# Nanobody substitutions against a Cytophagales TonB

The target was the energy transducer TonB from Cytophagales, possibly a single domain of it. TonB proteins couple the inner membrane's proton gradient to nutrient uptake across the outer membrane.

Target sequence: MHVEVMPEFAGGINALRQYMQRNLRYPKQALTNAVSGKVFVSFTVQADGSISDVQVMKGLGYGTDEEATRVVSSMPAWTPGRQNSRPVAVRYTLPITFQYQ

Starting nanobody (VHH, 126 residues): QVQLVESGGGLVQAGGSLRLSCAVSGRTFSDYSMGWFRQAPGKEREFVATISASGSGMLYADSVKGRFTISRDTAKNMVFLQMNSLKIEDTALYYCAVVSPGRSGYYNTPENYDYWGQGTQVTVSS

Co-folded model of the target and the binder:
Amino acid sequence: MHVEVMPEFAGGINALRQYMQRNLRYPKQALTNAVSGKVFVSFTVQADGSISDVQVMKGLGYGTDEEATRVVSSMPAWTPGRQNSRPVAVRYTLPITFQYQ
Amino acid sequence: QVQLVESGGGLVQAGGSLRLSCAVSGRTFSDYSMGWFRQAPGKEREFVATISASGSGMLYADSVKGRFTISRDTAKNMVFLQMNSLKIEDTALYYCAVVSPGRSGYYNTPENYDYWGQGTQVTVSS
């Protein structure tokens, strides 16, 4: 669902990137198999900013799906989406990048 | 030789429950994500649910969310679909499928799945 104001990670895109840099772990199985790409995780940002109903839409396997789920589920509360000046629950999809260096 | 064999289908009244099973033989699929699709007559194959290799990550189609639960037993190389609160529109041939790790594609897209079973029929009557 698209609303007037979409939810965002507190502090915006730069804060989100720093969160990922600090918290995303490269699974051992993914490293061993040189797996790179994006895992797409869908979740609901509730009206209070809490994260619920985390699902992997597109994954790479080798532990990356589980790690992406862990990282999203551990996020601090987001700034909620708004419709008619009220916070509302919004379904959001976030790509999480695993880049084999 | 890889085979996926679904079982547990049948005739059930609306509001009832069924549990589907899929046994995978020929190799171990501990690193594979596994899923269920369904196809009603005259319709395209539709995504139902997928479970990650570890068993901790699940994706459900909106139409079944809250009513169906996917699970797996990695030691027995099996995947299950618990179907509760069945509706007439759940009538379809249900397929088990697996996707190779490292494959890039959406789990709700049939083309992303490497191996398929023959299907088990679920018929929901009023």

The site included a target strand running from Q55 to K58, the following loop from G59 to Y62, and a helix bearing D65, E66 and T69. Residues are numbered sequentially along each chain, without an antibody numbering scheme.

All structures, and all gains, losses and ties, were computed rather than measured. Each design was compared with the parent sequence, meaning the best one up to that point. Substitutions are always in the binder.

## S104T

The first design added a methyl group to S104 in CDR3. The starting nanobody had no reliable docked position, so the serine had no known partners. Predicted affinity fell. The variant could not be placed reliably either, leaving no contacts to explain the drop.

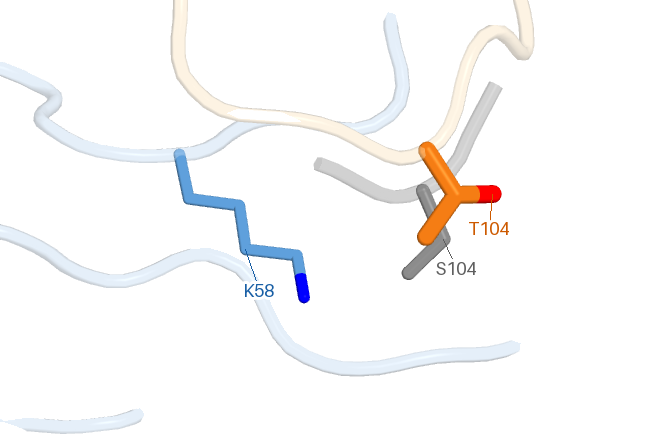
S104T near target K58, with the old side chain in gray, the new one in orange and target residues in blue, as in all close-ups. In every panel, a dashed line is a polar contact in that particular model; only those that persist from model to model count as bonds in the text.

## S54I

In CDR2, S54, likewise without assignable contacts, became isoleucine. The substitution was predicted to be helpful and was carried forward. A defined complex emerged, with I54 resting against target E66 and hydrogen bonding to it through the backbone. The larger nonpolar side chain may have helped seat CDR2 by covering the glutamate's hydrocarbon stem.

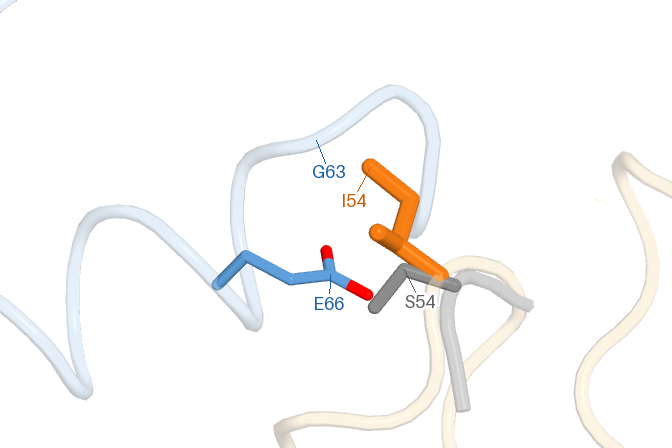
S54I with target G63 and E66.

## L59T

Binder L59 in CDR2 lay against Q55 and M57 of the target strand. Replacing it with threonine had a strongly negative predicted effect, and the model no longer settled on a binding mode. Shorter and partly polar, threonine probably could not reproduce leucine's nonpolar contact with the methionine.

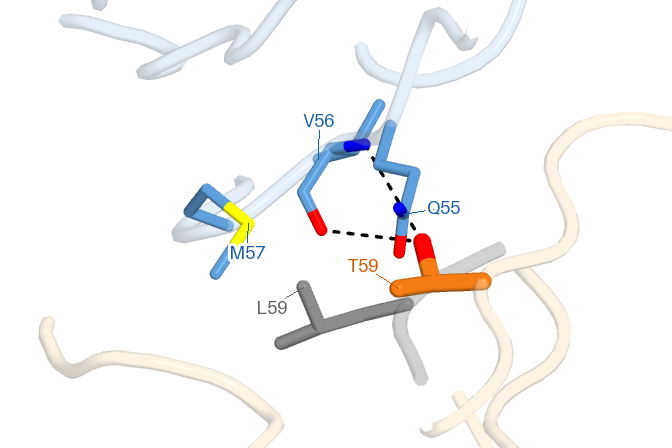
L59T with target Q55, V56 and M57.

## G102Y

This design put tyrosine at G102 in CDR3, whose main chain hydrogen bonded to that of target L60. Predicted affinity fell sharply, and the docking became uncertain. Glycine permits close approach and unusual backbone angles, either of which a bulky ring could have prevented.

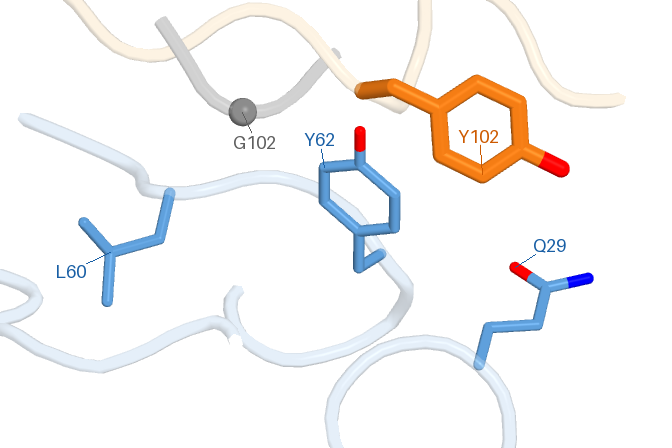
G102Y with target Q29, L60 and Y62.

## M58N

Binder M58 in CDR2 formed a backbone-to-backbone hydrogen bond with target V56. With asparagine there, predicted affinity was essentially unchanged, and the parent sequence was retained.

N58 only grazed target V54 and Q55, but binder G57 took over the bond to V56. Binder A53 also gained a backbone hydrogen bond to target E66, while binder S52 stopped packing against target D65. The loop seems to have compensated by rearranging.

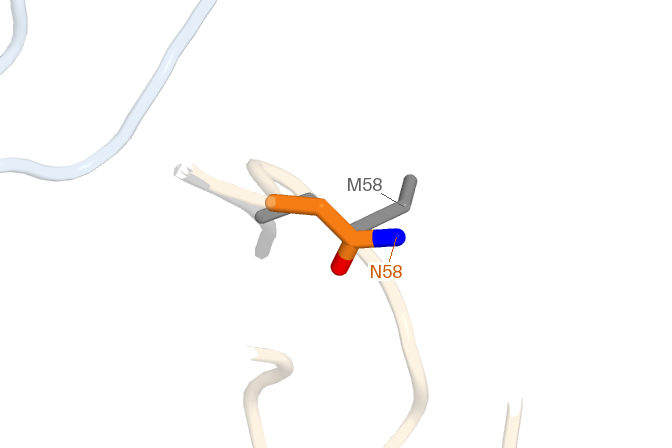
M58N, with no target residue close enough to be drawn.

## G102F

Phenylalanine was next placed at G102, the CDR3 glycine bonded to the backbone of target L60. It was predicted to be very harmful, and no dependable complex resulted. Since both aromatic residues fared badly, bulk or the loss of glycine's flexibility was a likelier cause than tyrosine's hydroxyl.

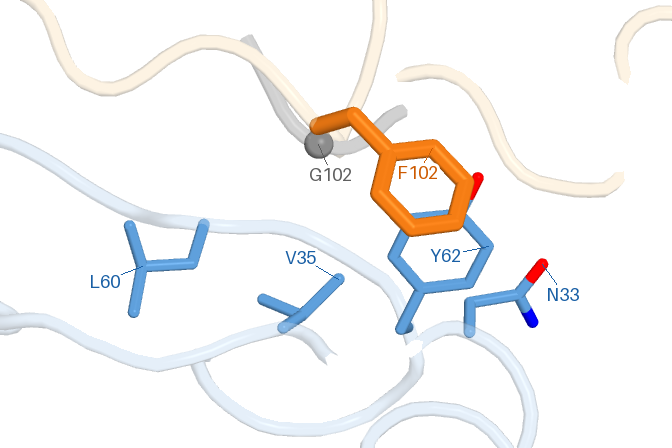
G102F laid onto the parent's pose, with target N33, V35, L60 and Y62.

## S52P

S52 in CDR2 touched target D65 and hydrogen bonded to target E66. Changing it to proline lowered predicted affinity steeply and left the binder's position unresolved. Proline offers no hydrogen bond donor to a carboxylate, and its ring may also have distorted the loop.

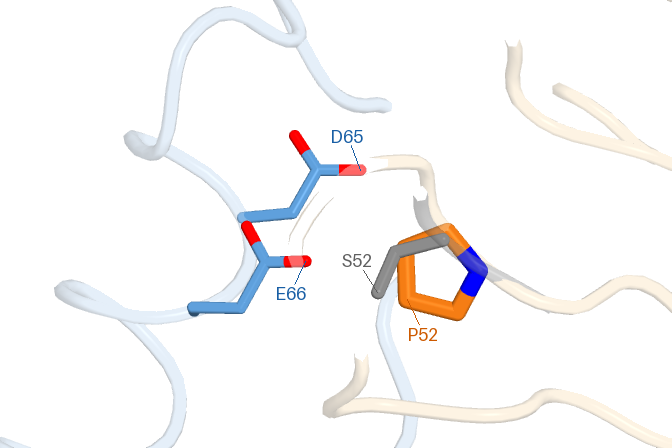
S52P laid onto the parent's pose, with target D65 and E66.

## S52V

The same serine, next to target D65 and bonded to E66, was then exchanged for valine. The predicted effect was strongly negative, with no convincing docked arrangement. Valine constrains the backbone less than proline but also lacks a hydroxyl, suggesting that this acidic patch favored a small hydrogen bond donor.

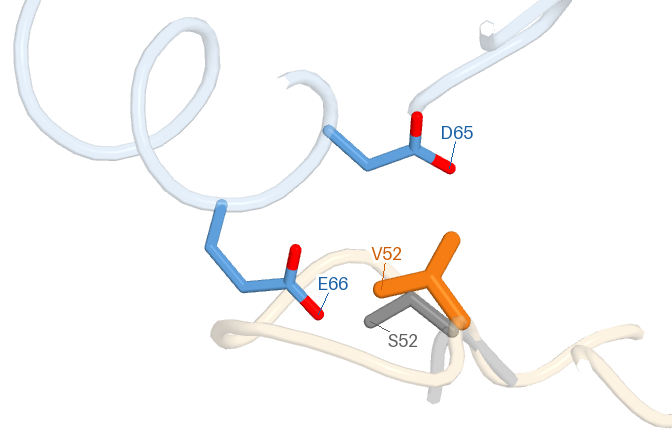
S52V laid onto the parent's pose, with target D65 and E66.

## L59Q

Glutamine replaced binder L59, which packed against target Q55 and M57. Predicted affinity dropped far below that of the parent sequence, and the complex lost definition. Glutamine has the reach that threonine lacks, so the two results together pointed to a need for leucine's nonpolar character or shape.

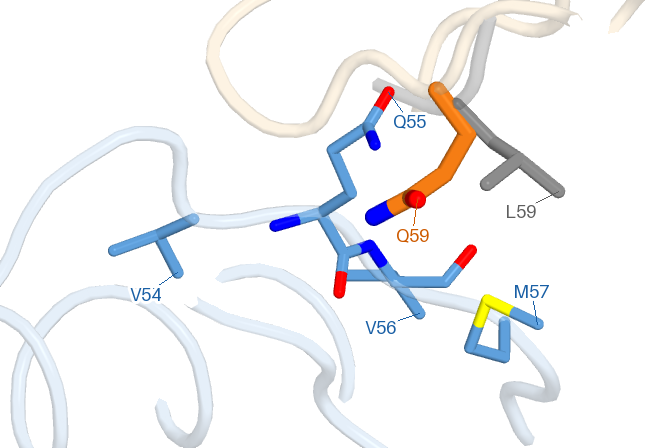
L59Q laid onto the parent's pose, with target V54, Q55, V56 and M57.

## S104F

In the parent sequence, S104 of CDR3 only brushed target K58 and G59. Phenylalanine here was predicted to be very harmful, and the binder could not be positioned with confidence. Light contact evidently did not guarantee spare room. Along with the earlier threonine result, this suggested a preference for a small residue or for serine's particular hydroxyl geometry.

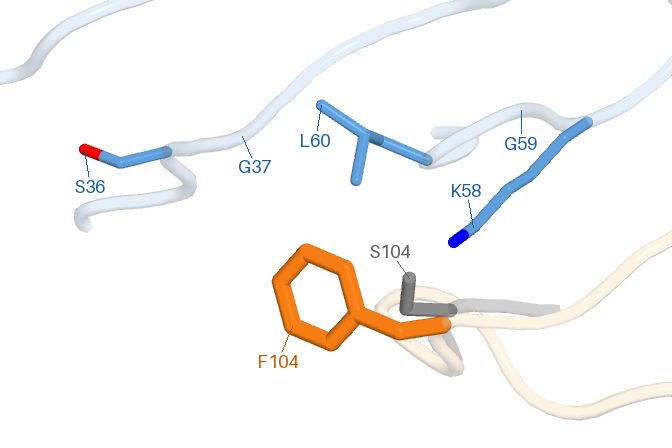
S104F with target S36, G37, K58, G59 and L60.

## G105N

The neighboring G105, also in faint contact with target K58 and G59, became asparagine. A large fall in predicted affinity followed, without a trustworthy binding mode. The sparse contacts did not explain it, although CDR3 may have needed glycine to turn tightly here.

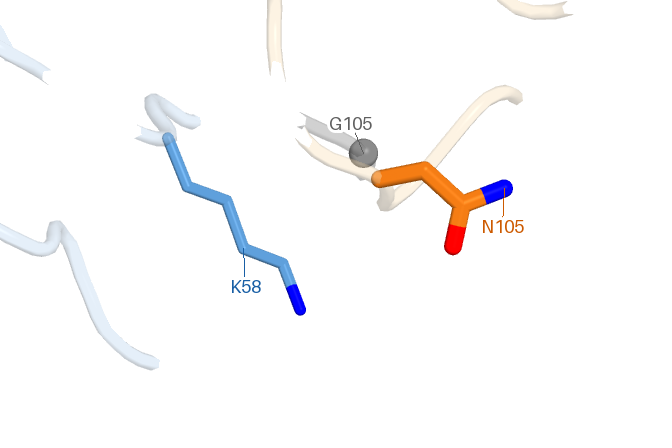
G105N laid onto the parent's pose, with target K58.

## M58L

This design substituted leucine for binder M58, whose backbone bonded to that of target V56. Predicted affinity rose greatly, and the design became the parent sequence.

L58 kept the backbone bond and added packing against target V56 and D65. Its compact, branched side chain probably fitted between strand and helix better than flexible methionine. The gain came even though binder S52 lost its packing on D65 and binder I54 lost its backbone bond to target E66.

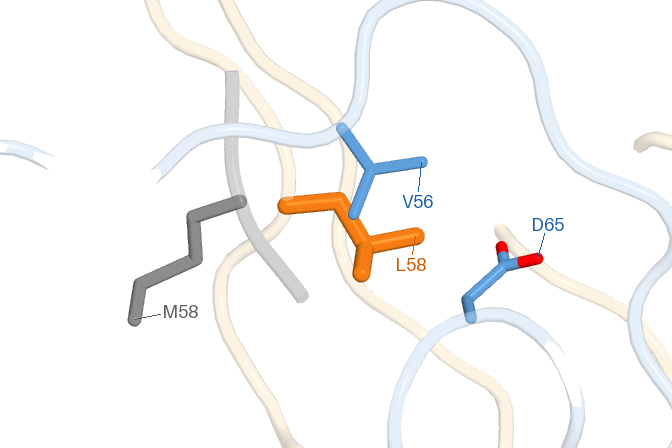
M58L with target V56 and D65.

## Y106L

Y106 in CDR3 rested on target M57 and K58. Leucine in its place had a large negative predicted effect and gave no well-defined complex. Nonpolar character alone was apparently insufficient, perhaps because a broad ring covers the long methionine and lysine side chains more fully.

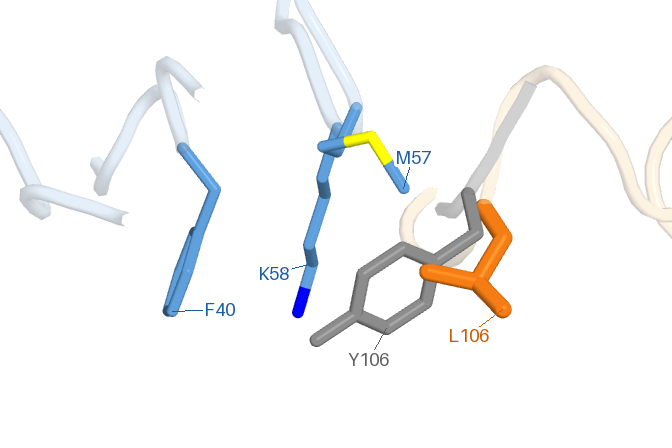
Y106L laid onto the parent's pose, with target F40, M57 and K58.

## S56Q

Binder S56 in CDR2, which scarcely reached target E66, was lengthened to glutamine. Predicted affinity rose, and the substitution was kept.

Q56 lay against target E66 and T69 and hydrogen bonded to T69, so the extra reach and terminal amide seemed to suit this polar helix face. Contacts also appeared elsewhere: binder D31 met target Y62, binder S104 hydrogen bonded to the backbone of target K38, and binder G105 formed a main-chain bond with target G59. Part of the benefit may therefore have come from better seating of the whole nanobody.

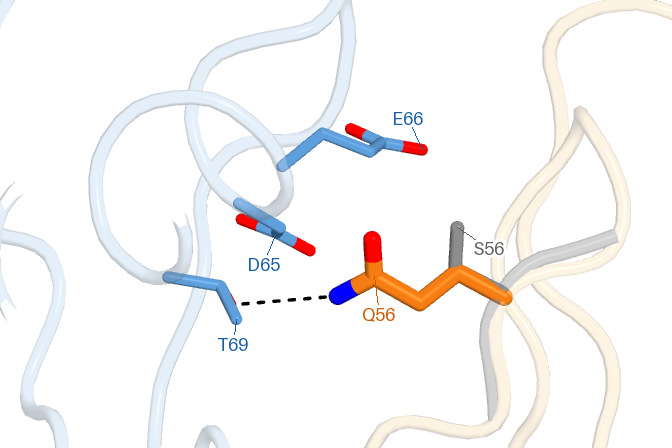
S56Q with target D65, E66 and T69.

## L58Q

Binder L58, which packed against target V56 and D65 and shared a backbone bond with V56, was changed to glutamine. This was predicted to be very harmful, and the docking became unreliable. A polar amide probably could not replace leucine's fit against the valine. Asparagine had been tolerated, but with a rearranged loop and in comparison with methionine, a less demanding baseline.

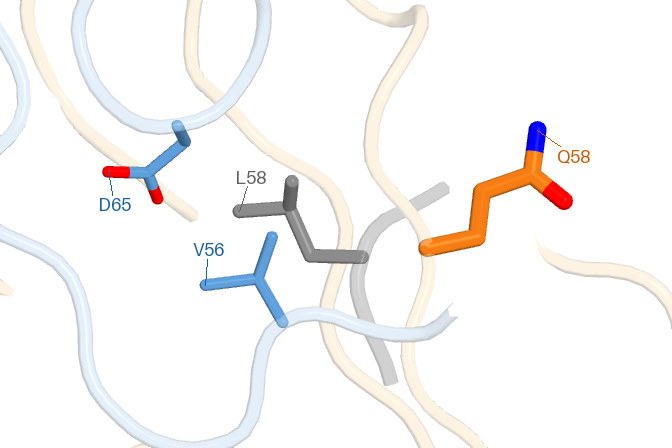
L58Q with target V56 and D65.

## L58E

Glutamate was tried in place of the same leucine, lying against target V56 and D65. Predicted affinity fell heavily, and no credible pose was found. Repulsion from D65 may have contributed, but neutral glutamine also fared badly, making the loss of nonpolar packing the simpler explanation.

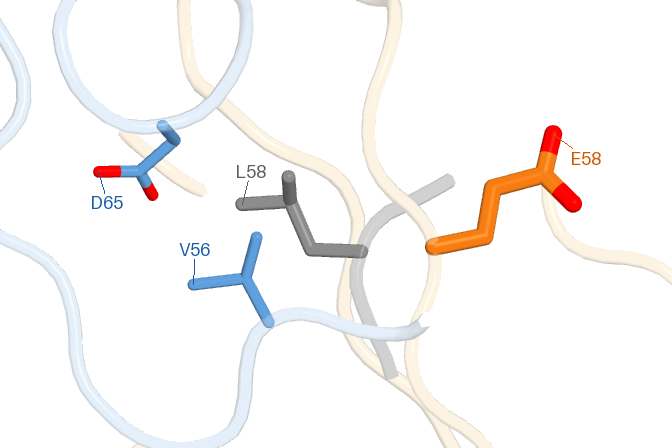
L58E with target V56 and D65.

## Y107W

Y107 in CDR3 packed against target V56, G59 and D65, paired its backbone with target M57 and hydrogen bonded to D65. The predicted effect of tryptophan was strongly negative, and the binder's placement became doubtful. The larger ring system probably did not fit this enclosed position, and it could not present tyrosine's hydroxyl to the aspartate.

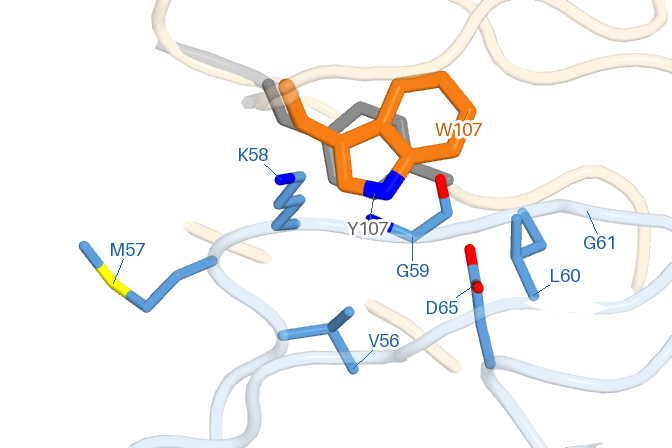
Y107W laid onto the parent's pose, with target V56, M57, K58, G59, L60, G61 and D65.

## The combined design: S54I, S56Q and M58L

The best design carried these three substitutions, all in CDR2. Its interface was modelled with confidence, and its predicted affinity was far above that of the starting nanobody.

Final sequence: QVQLVESGGGLVQAGGSLRLSCAVSGRTFSDYSMGWFRQAPGKEREFVATISAIGQGLLYADSVKGRFTISRDTAKNMVFLQMNSLKIEDTALYYCAVVSPGRSGYYNTPENYDYWGQGTQVTVSS

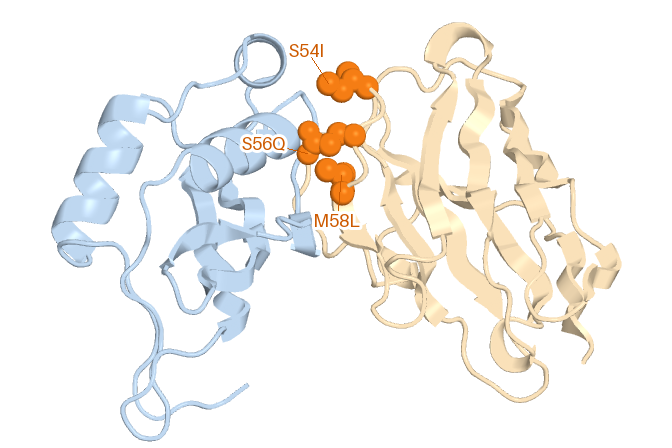
The final complex, with the target in pale blue, the binder in pale orange and side chains that differ from the start as orange spheres.

## What this target wants from a binder

The predictions favored backbone pairing with the target's strand and following loop: binder L58 with target V56, Y107 with M57, G105 with G59, and G102 with L60. Around those bonds they favored leucine at binder positions 58 and 59, and tyrosine at 106 and 107, covering the strand's side chains and reaching target D65.

Along the target helix, they favored serine at binder position 52 to bond with E66, nonpolar isoleucine at 54 to pack against it, and glutamine at 56 to reach T69.

Other modelled contacts were never tested by substitution. Binder D31 and P101 packed against target Y62, and the backbone of framework Y60 bonded to target Q55. Framework K65 formed a salt bridge with target D53 but sat near the like charge of target R91.

The predictions argued against enlarging binder G102, S104 or G105, removing the hydroxyl at 52, swapping either leucine for a polar residue, or replacing Y106 with leucine or Y107 with tryptophan. Every CDR3 substitution tried lowered predicted affinity, whereas the gains came from fitting CDR2 side chains more closely to the target's strand and helix.